# A nanobody against a Bacillus cytosolic protein

The nanobody covers a patch of β-strands and neighbouring loops on its target, a cytosolic protein from Bacillus. The middle of this patch offers isoleucine side chains and exposed backbone, with acidic residues on its flanks. All structures and binding effects described here are computed rather than measured.

Target sequence: MTLGQKFKRFMSNHTETSDEHPVSELKSHYYKSTNAQVFQALEAMLSGHASYQVTSVSAERGEISANISMPKKAFLVATVISIRPFETAVDFNVTTETALPTDFGYSEKTVFSLYDELDKQLPRIDRS

Starting nanobody: EVQLVESGGGLVQAGGSLRLSCVASGIILEEHNIAWYRQPPGNERDWVATIFRTRIWYADSVKGRFTVSRDNAKNTLYLQMNSLEPEDTATYYCWDKNSNIWGQGTLVTVSS

Numbering is sequential along each chain and follows no antibody scheme.

In the starting design, the binder's framework residue W47 and CDR2 residues T50, F52 and W57 cover the target strand carrying T79, I81 and I83. Binder R53 and R55, also in CDR2, pair with acidic side chains. From CDR1, N33 hydrogen-bonds to the backbone of target S82. From CDR3, K97 rests against that same serine, and N98 hydrogen-bonds to the backbone of target E60. Each mutant is built on the running best, initially this design, and compared with it.

## 1. R55I

Introduced into the running best, R55I produces a large predicted loss in binding. Binder R55 forms salt bridges with target D19 and D91 and hydrogen bonds with S28 and Y30. An isoleucine side chain can do neither, which probably explains why the mutant cannot be placed reliably on the target.

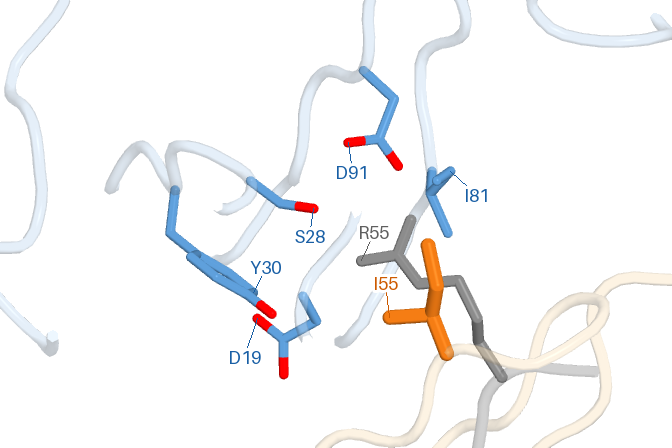
R55I, with the old side chain in gray, the new one in orange, and target D19, S28, Y30, I81 and D91 in blue. The close-ups each come from a single predicted structure, whose polar contacts are dashed; only those that persist from model to model count as bonds in the text.

## 2. N33L/F52P/N98Y

The N33L/F52P/N98Y mutant is predicted to be far less able to bind. The original asparagines hydrogen-bond to the target backbone at S82 and E60, and binder F52 lies against target T79 and I81. No dependable binding mode emerges. Proline removes the ring and may distort CDR2, but the three effects cannot be separated.

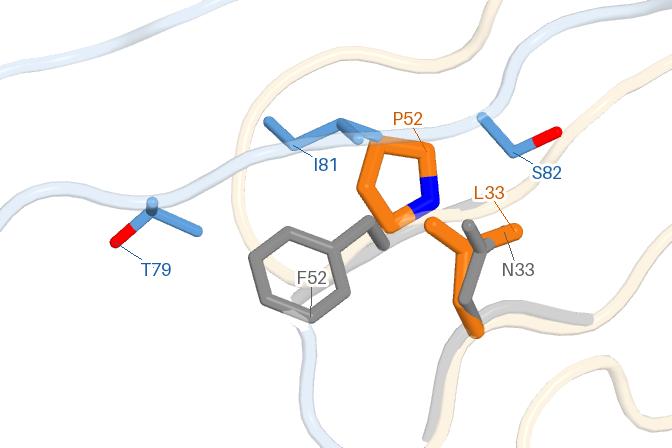
N33L and F52P, laid onto the earlier design's pose, beside target T79, I81 and S82.

## 3. N33A

If N33A is applied, binding is expected to go down. The hydrogen bond to the backbone of target S82 disappears, and alanine only grazes that residue. This single edit suggests that the asparagine's polar contact is useful.

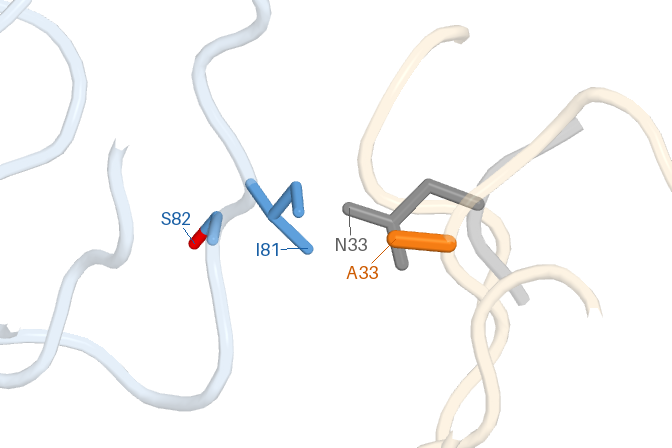
N33A beside target I81 and S82.

## 4. I56T/S99K/N100D

Together, I56T/S99K/N100D produce a predicted gain in binding, and this mutant becomes the running best. Binder S99 in CDR3 has no lasting contact, whereas K99 forms a salt bridge with target E60. Binder positions 56 and 100 make no stable contact before or after. The new charge pair is the likeliest explanation, although this mutant does not isolate it.

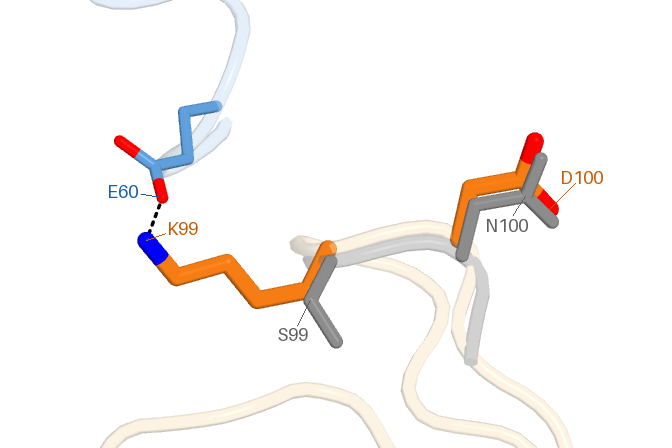
S99K and N100D, shown with target E60.

## 5. K97R

The K97R edit is predicted to leave the binder far better able to bind, and it is carried forward. In the preceding design, K97 touches target S82 and hydrogen-bonds to the backbone of S82 and I83. Arginine gives up those bonds but lies against both target N35 and S82, while binder N33 now also settles against S82. The broad, flat guanidinium group may fill this space better than the tip of lysine.

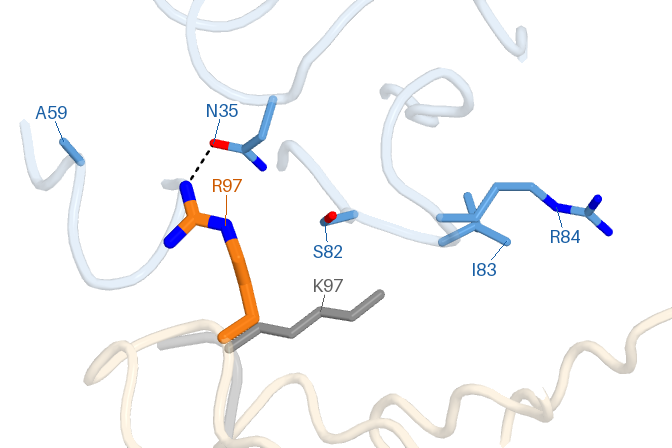
K97R among target N35, A59, S82, I83 and R84.

## 6. K99G

With K99G, computed binding goes down. Glycine loses both the salt bridge and the close contact with target E60. Binder N98 also stops resting against E60, as does binder N33 against target S82. This supports a real contribution from K99, though glycine may additionally loosen the loop. The lysine stays.

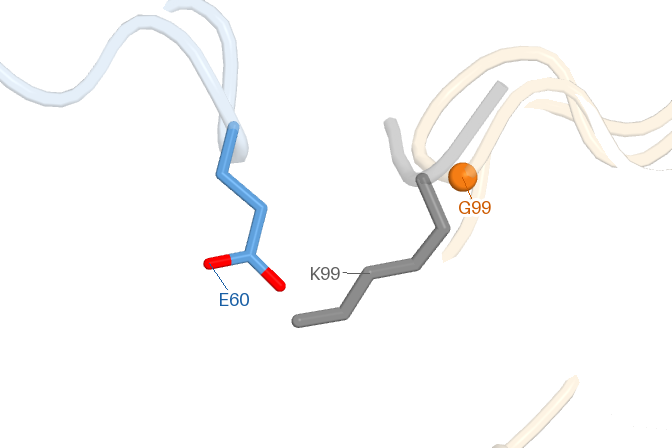
K99G beside target E60.

## 7. N33Y/F52Y/A59S

Introducing N33Y/F52Y/A59S causes a large loss in predicted binding, with no trustworthy placement on the target. The tyrosines add bulk where binder N33 meets target S82 and binder F52 meets target T79 and I81, so crowding is plausible. Binder A59 has no persistent contact to lose.

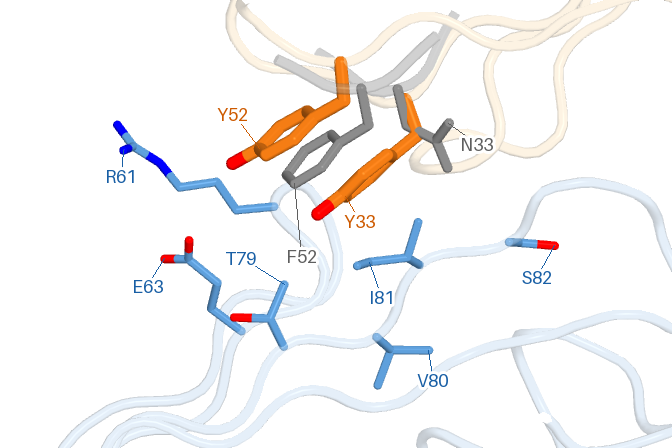
N33Y and F52Y near target R61, E63, T79, I81 and S82.

## 8. R97Q

The R97Q mutant is expected to be much less able to bind. Glutamine still touches target S82 but no longer reaches N35. It is shorter than arginine and neutral, so both reach and charge may matter here.

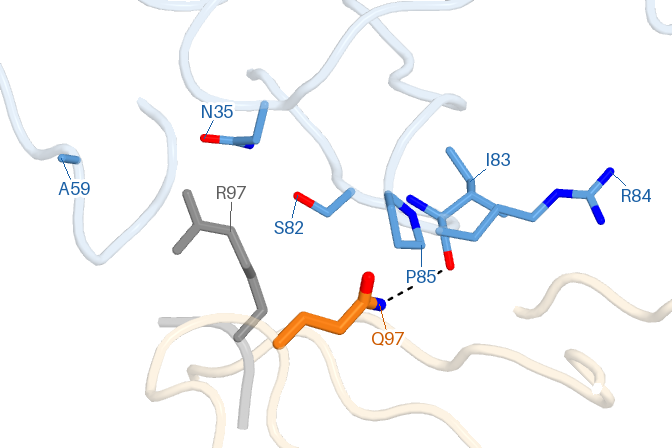
R97Q with target N35, A59 and S82 through P85.

## 9. L29I/E30M/I34M

If L29I/E30M/I34M is applied, binding is predicted to go up, making this the running best. None of these CDR1 positions holds a target contact before or after, and binder R55 even loses its hydrogen bond to target Y30. Contacts at the edited positions do not explain the gain. An indirect effect on loop shape or overall charge is possible.

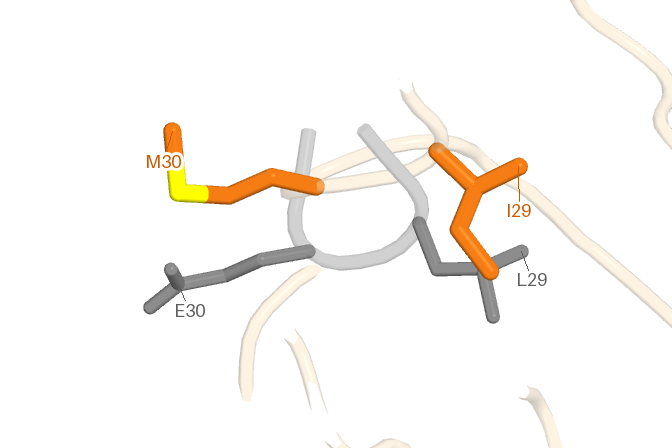
L29I and E30M, with no target residue close enough to be drawn.

## 10. T50V/F52Y/R97K

In the running best, T50V/F52Y/R97K produces a steep predicted loss in binding, and the binder's position becomes uncertain. Before the edits, binder R97 touches target S82 and, in this design, hydrogen-bonds to the backbone of target A59 and E60. Binder T50 hydrogen-bonds to the backbone of target I83. Valine lacks threonine's hydroxyl, tyrosine adds one near target T79 and I81, and lysine reverses an earlier gain. Any of these could contribute.

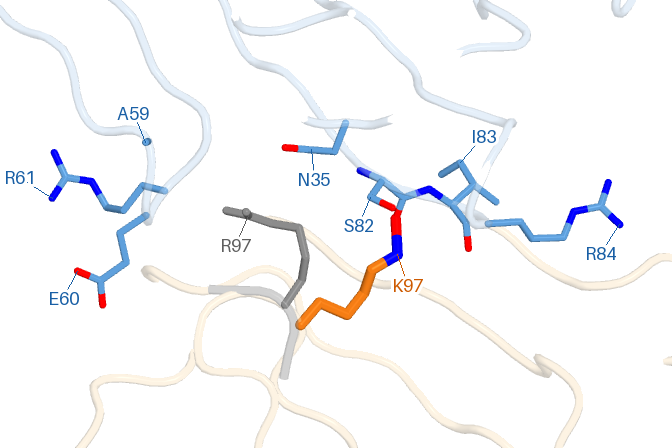
R97K among target N35, A59, E60, S82 and I83.

## 11. R97N

The R97N edit is predicted to leave the binder far less able to bind. Asparagine loses the backbone bonds to target A59 and E60 and scarcely reaches S82. Packing also disappears between binder N33 and target S82, and between binder N98 and K99 and target E60. Arginine therefore seems to support its neighbours' contacts as well as its own.

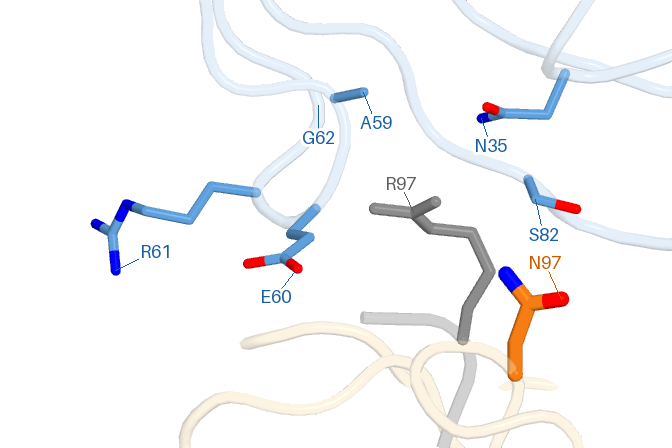
R97N with target N35, A59 through G62, and S82.

## 12. T50F

With T50F, binding is expected to fall sharply, and no convincing complex is obtained. Threonine sits against target I83 while hydrogen-bonding to its backbone. Phenylalanine has no hydroxyl and is probably too large for this central position.

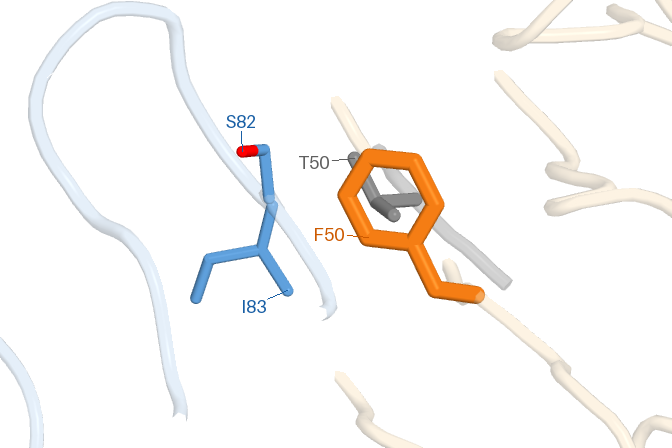
T50F beside target S82 and I83.

## 13. T50S/R53N/R97Q

Combining T50S/R53N/R97Q produces a large computed loss in binding and leaves the orientation unresolved. Serine drops a methyl group next to target I83, and asparagine cannot reproduce the salt bridge from binder R53 to target E63. Since R97Q is already damaging alone, we learn little about the other two edits.

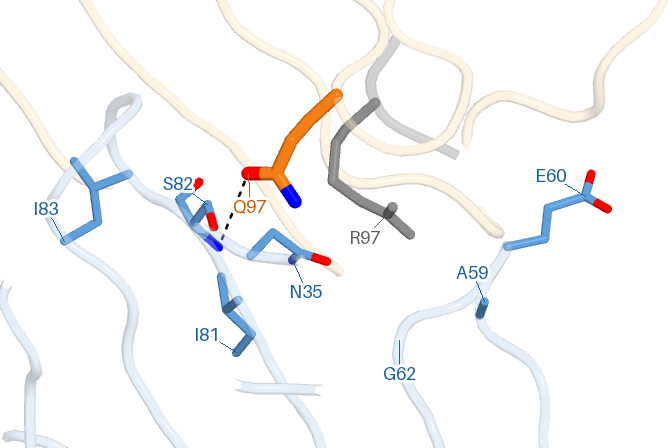
R97Q near target N35, A59, E60, G62 and S82.

## 14. N33Q/F52H/R97N

The N33Q/F52H/R97N mutant is predicted to be much less able to bind. Binder Q33 hydrogen-bonds to the backbone of target V80 and S82 and leans on I81, and binder R55 regains its bond to target Y30. However, binder H52 keeps target I81 but loses T79. Binder N97 trades the bonds to target A59 and E60 for a bond to S82, and binder N98 loses its packing against E60. The new contacts apparently do not make up for those lost.

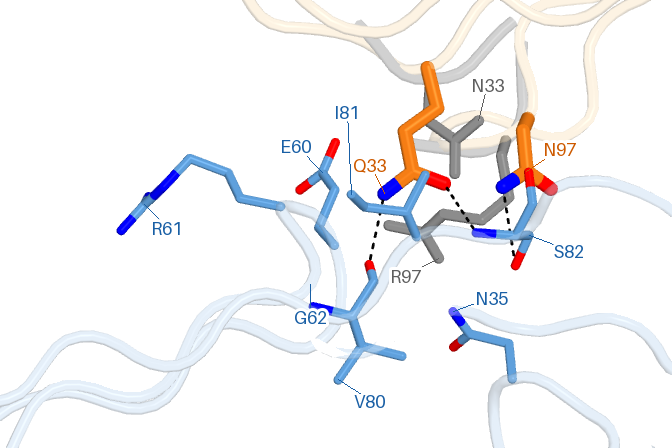
N33Q and R97N with target N35, E60, V80, I81 and S82.

## 15. T50Y/F52L/R55K

If T50Y/F52L/R55K is applied, predicted binding drops steeply, with no reliable docking arrangement. Tyrosine may crowd target I83, and leucine removes the flat ring covering T79 and I81. Lysine keeps the positive charge but may span target D19 and D91 less well than arginine. No edit is isolated here.

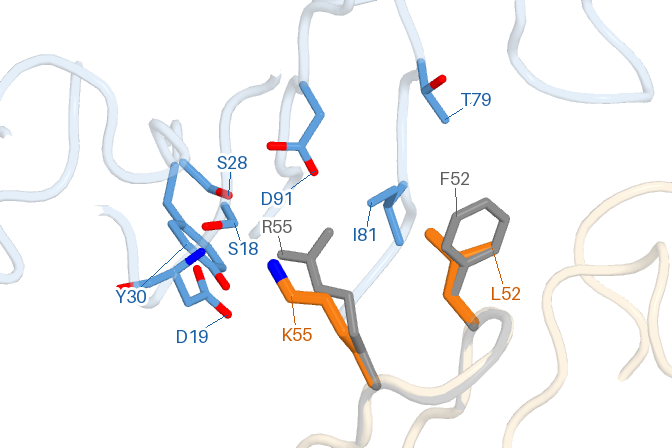
R55K and F52L, laid onto the earlier design's pose, near target D19, Y30, T79, I81 and D91.

## 16. N33R/R53K/R55I

Introduced into the running best, N33R/R53K/R55I produces a large predicted loss in binding, and the complex is poorly defined. R55I removes the charge facing target D19 and D91 and, judging by the first mutant, could be sufficient. That obscures the effects of a long arginine near target S82 and a lysine opposite target E63.

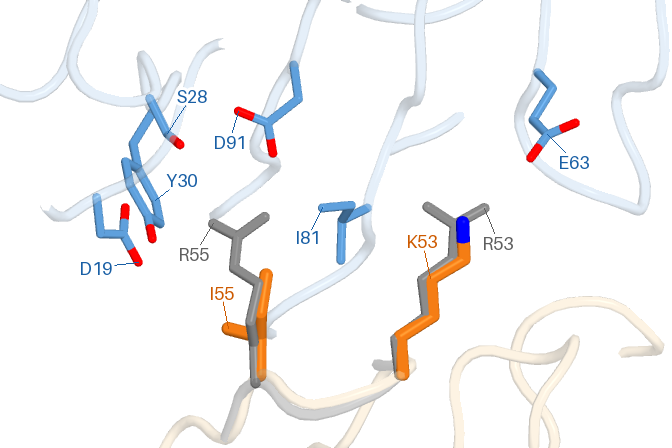
R55I and R53K, laid onto the earlier design's pose, near target D19, Y30, E63 and D91.

## 17. T50E/R53S/N98T

The T50E/R53S/N98T mutant is expected to be far less able to bind, and it finds no well-supported position. Glutamate would put a charge against hydrophobic target I83, serine forfeits the salt bridge to target E63, and threonine may fall short of the backbone of target E60. Their individual costs are unknown.

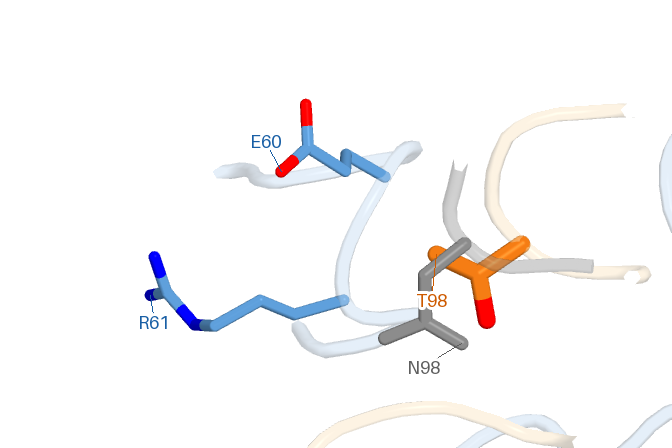
N98T, laid onto the earlier design's pose, beside target E60 and R61.

## The resulting design

The overall best is mutant 9, which carries L29I/E30M/I34M/I56T/K97R/S99K/N100D. It is predicted to bind far better than the start, with a confidently modelled interface that also brings binder Y37 against target P85.

Final nanobody: EVQLVESGGGLVQAGGSLRLSCVASGIIIMEHNMAWYRQPPGNERDWVATIFRTRTWYADSVKGRFTVSRDNAKNTLYLQMNSLEPEDTATYYCWDRNKDIWGQGTLVTVSS

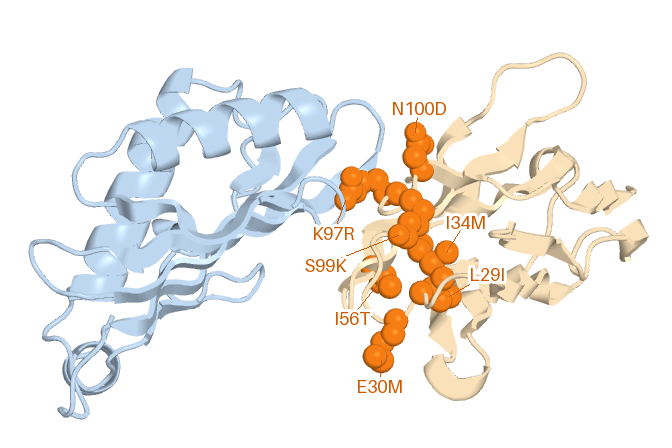
The final complex, with the target in pale blue, the binder in pale orange and side chains that differ from the start as orange spheres.

## What this target wants

The predictions favor a binder that covers the central strand closely and offers positive charges to the acidic flanks. The clearest preference is for arginine at binder position 97, reaching target S82 and the backbone of A59 and E60. Lysine, glutamine and asparagine all fare much worse there. Single edits also support binder R55 opposite target D19 and D91, and binder K99 opposite target E60.

Along the strand, the predictions favor compact polar side chains that meet the backbone: binder N33 at target S82 and binder T50 at target I83. Binder W47, F52 and W57 provide the aromatic cover, while R53 and N98 engage target E63 and E60. These five are less firmly established, because the tryptophans are never edited and the others change only in combinations.

The edits to avoid are those that put bulk at binder position 50, shorten 97, strip the amide from 33 or remove the charge at 55 or 99. Apart from K97R, the predicted gains come from editing loop positions that have no stable target contact beforehand.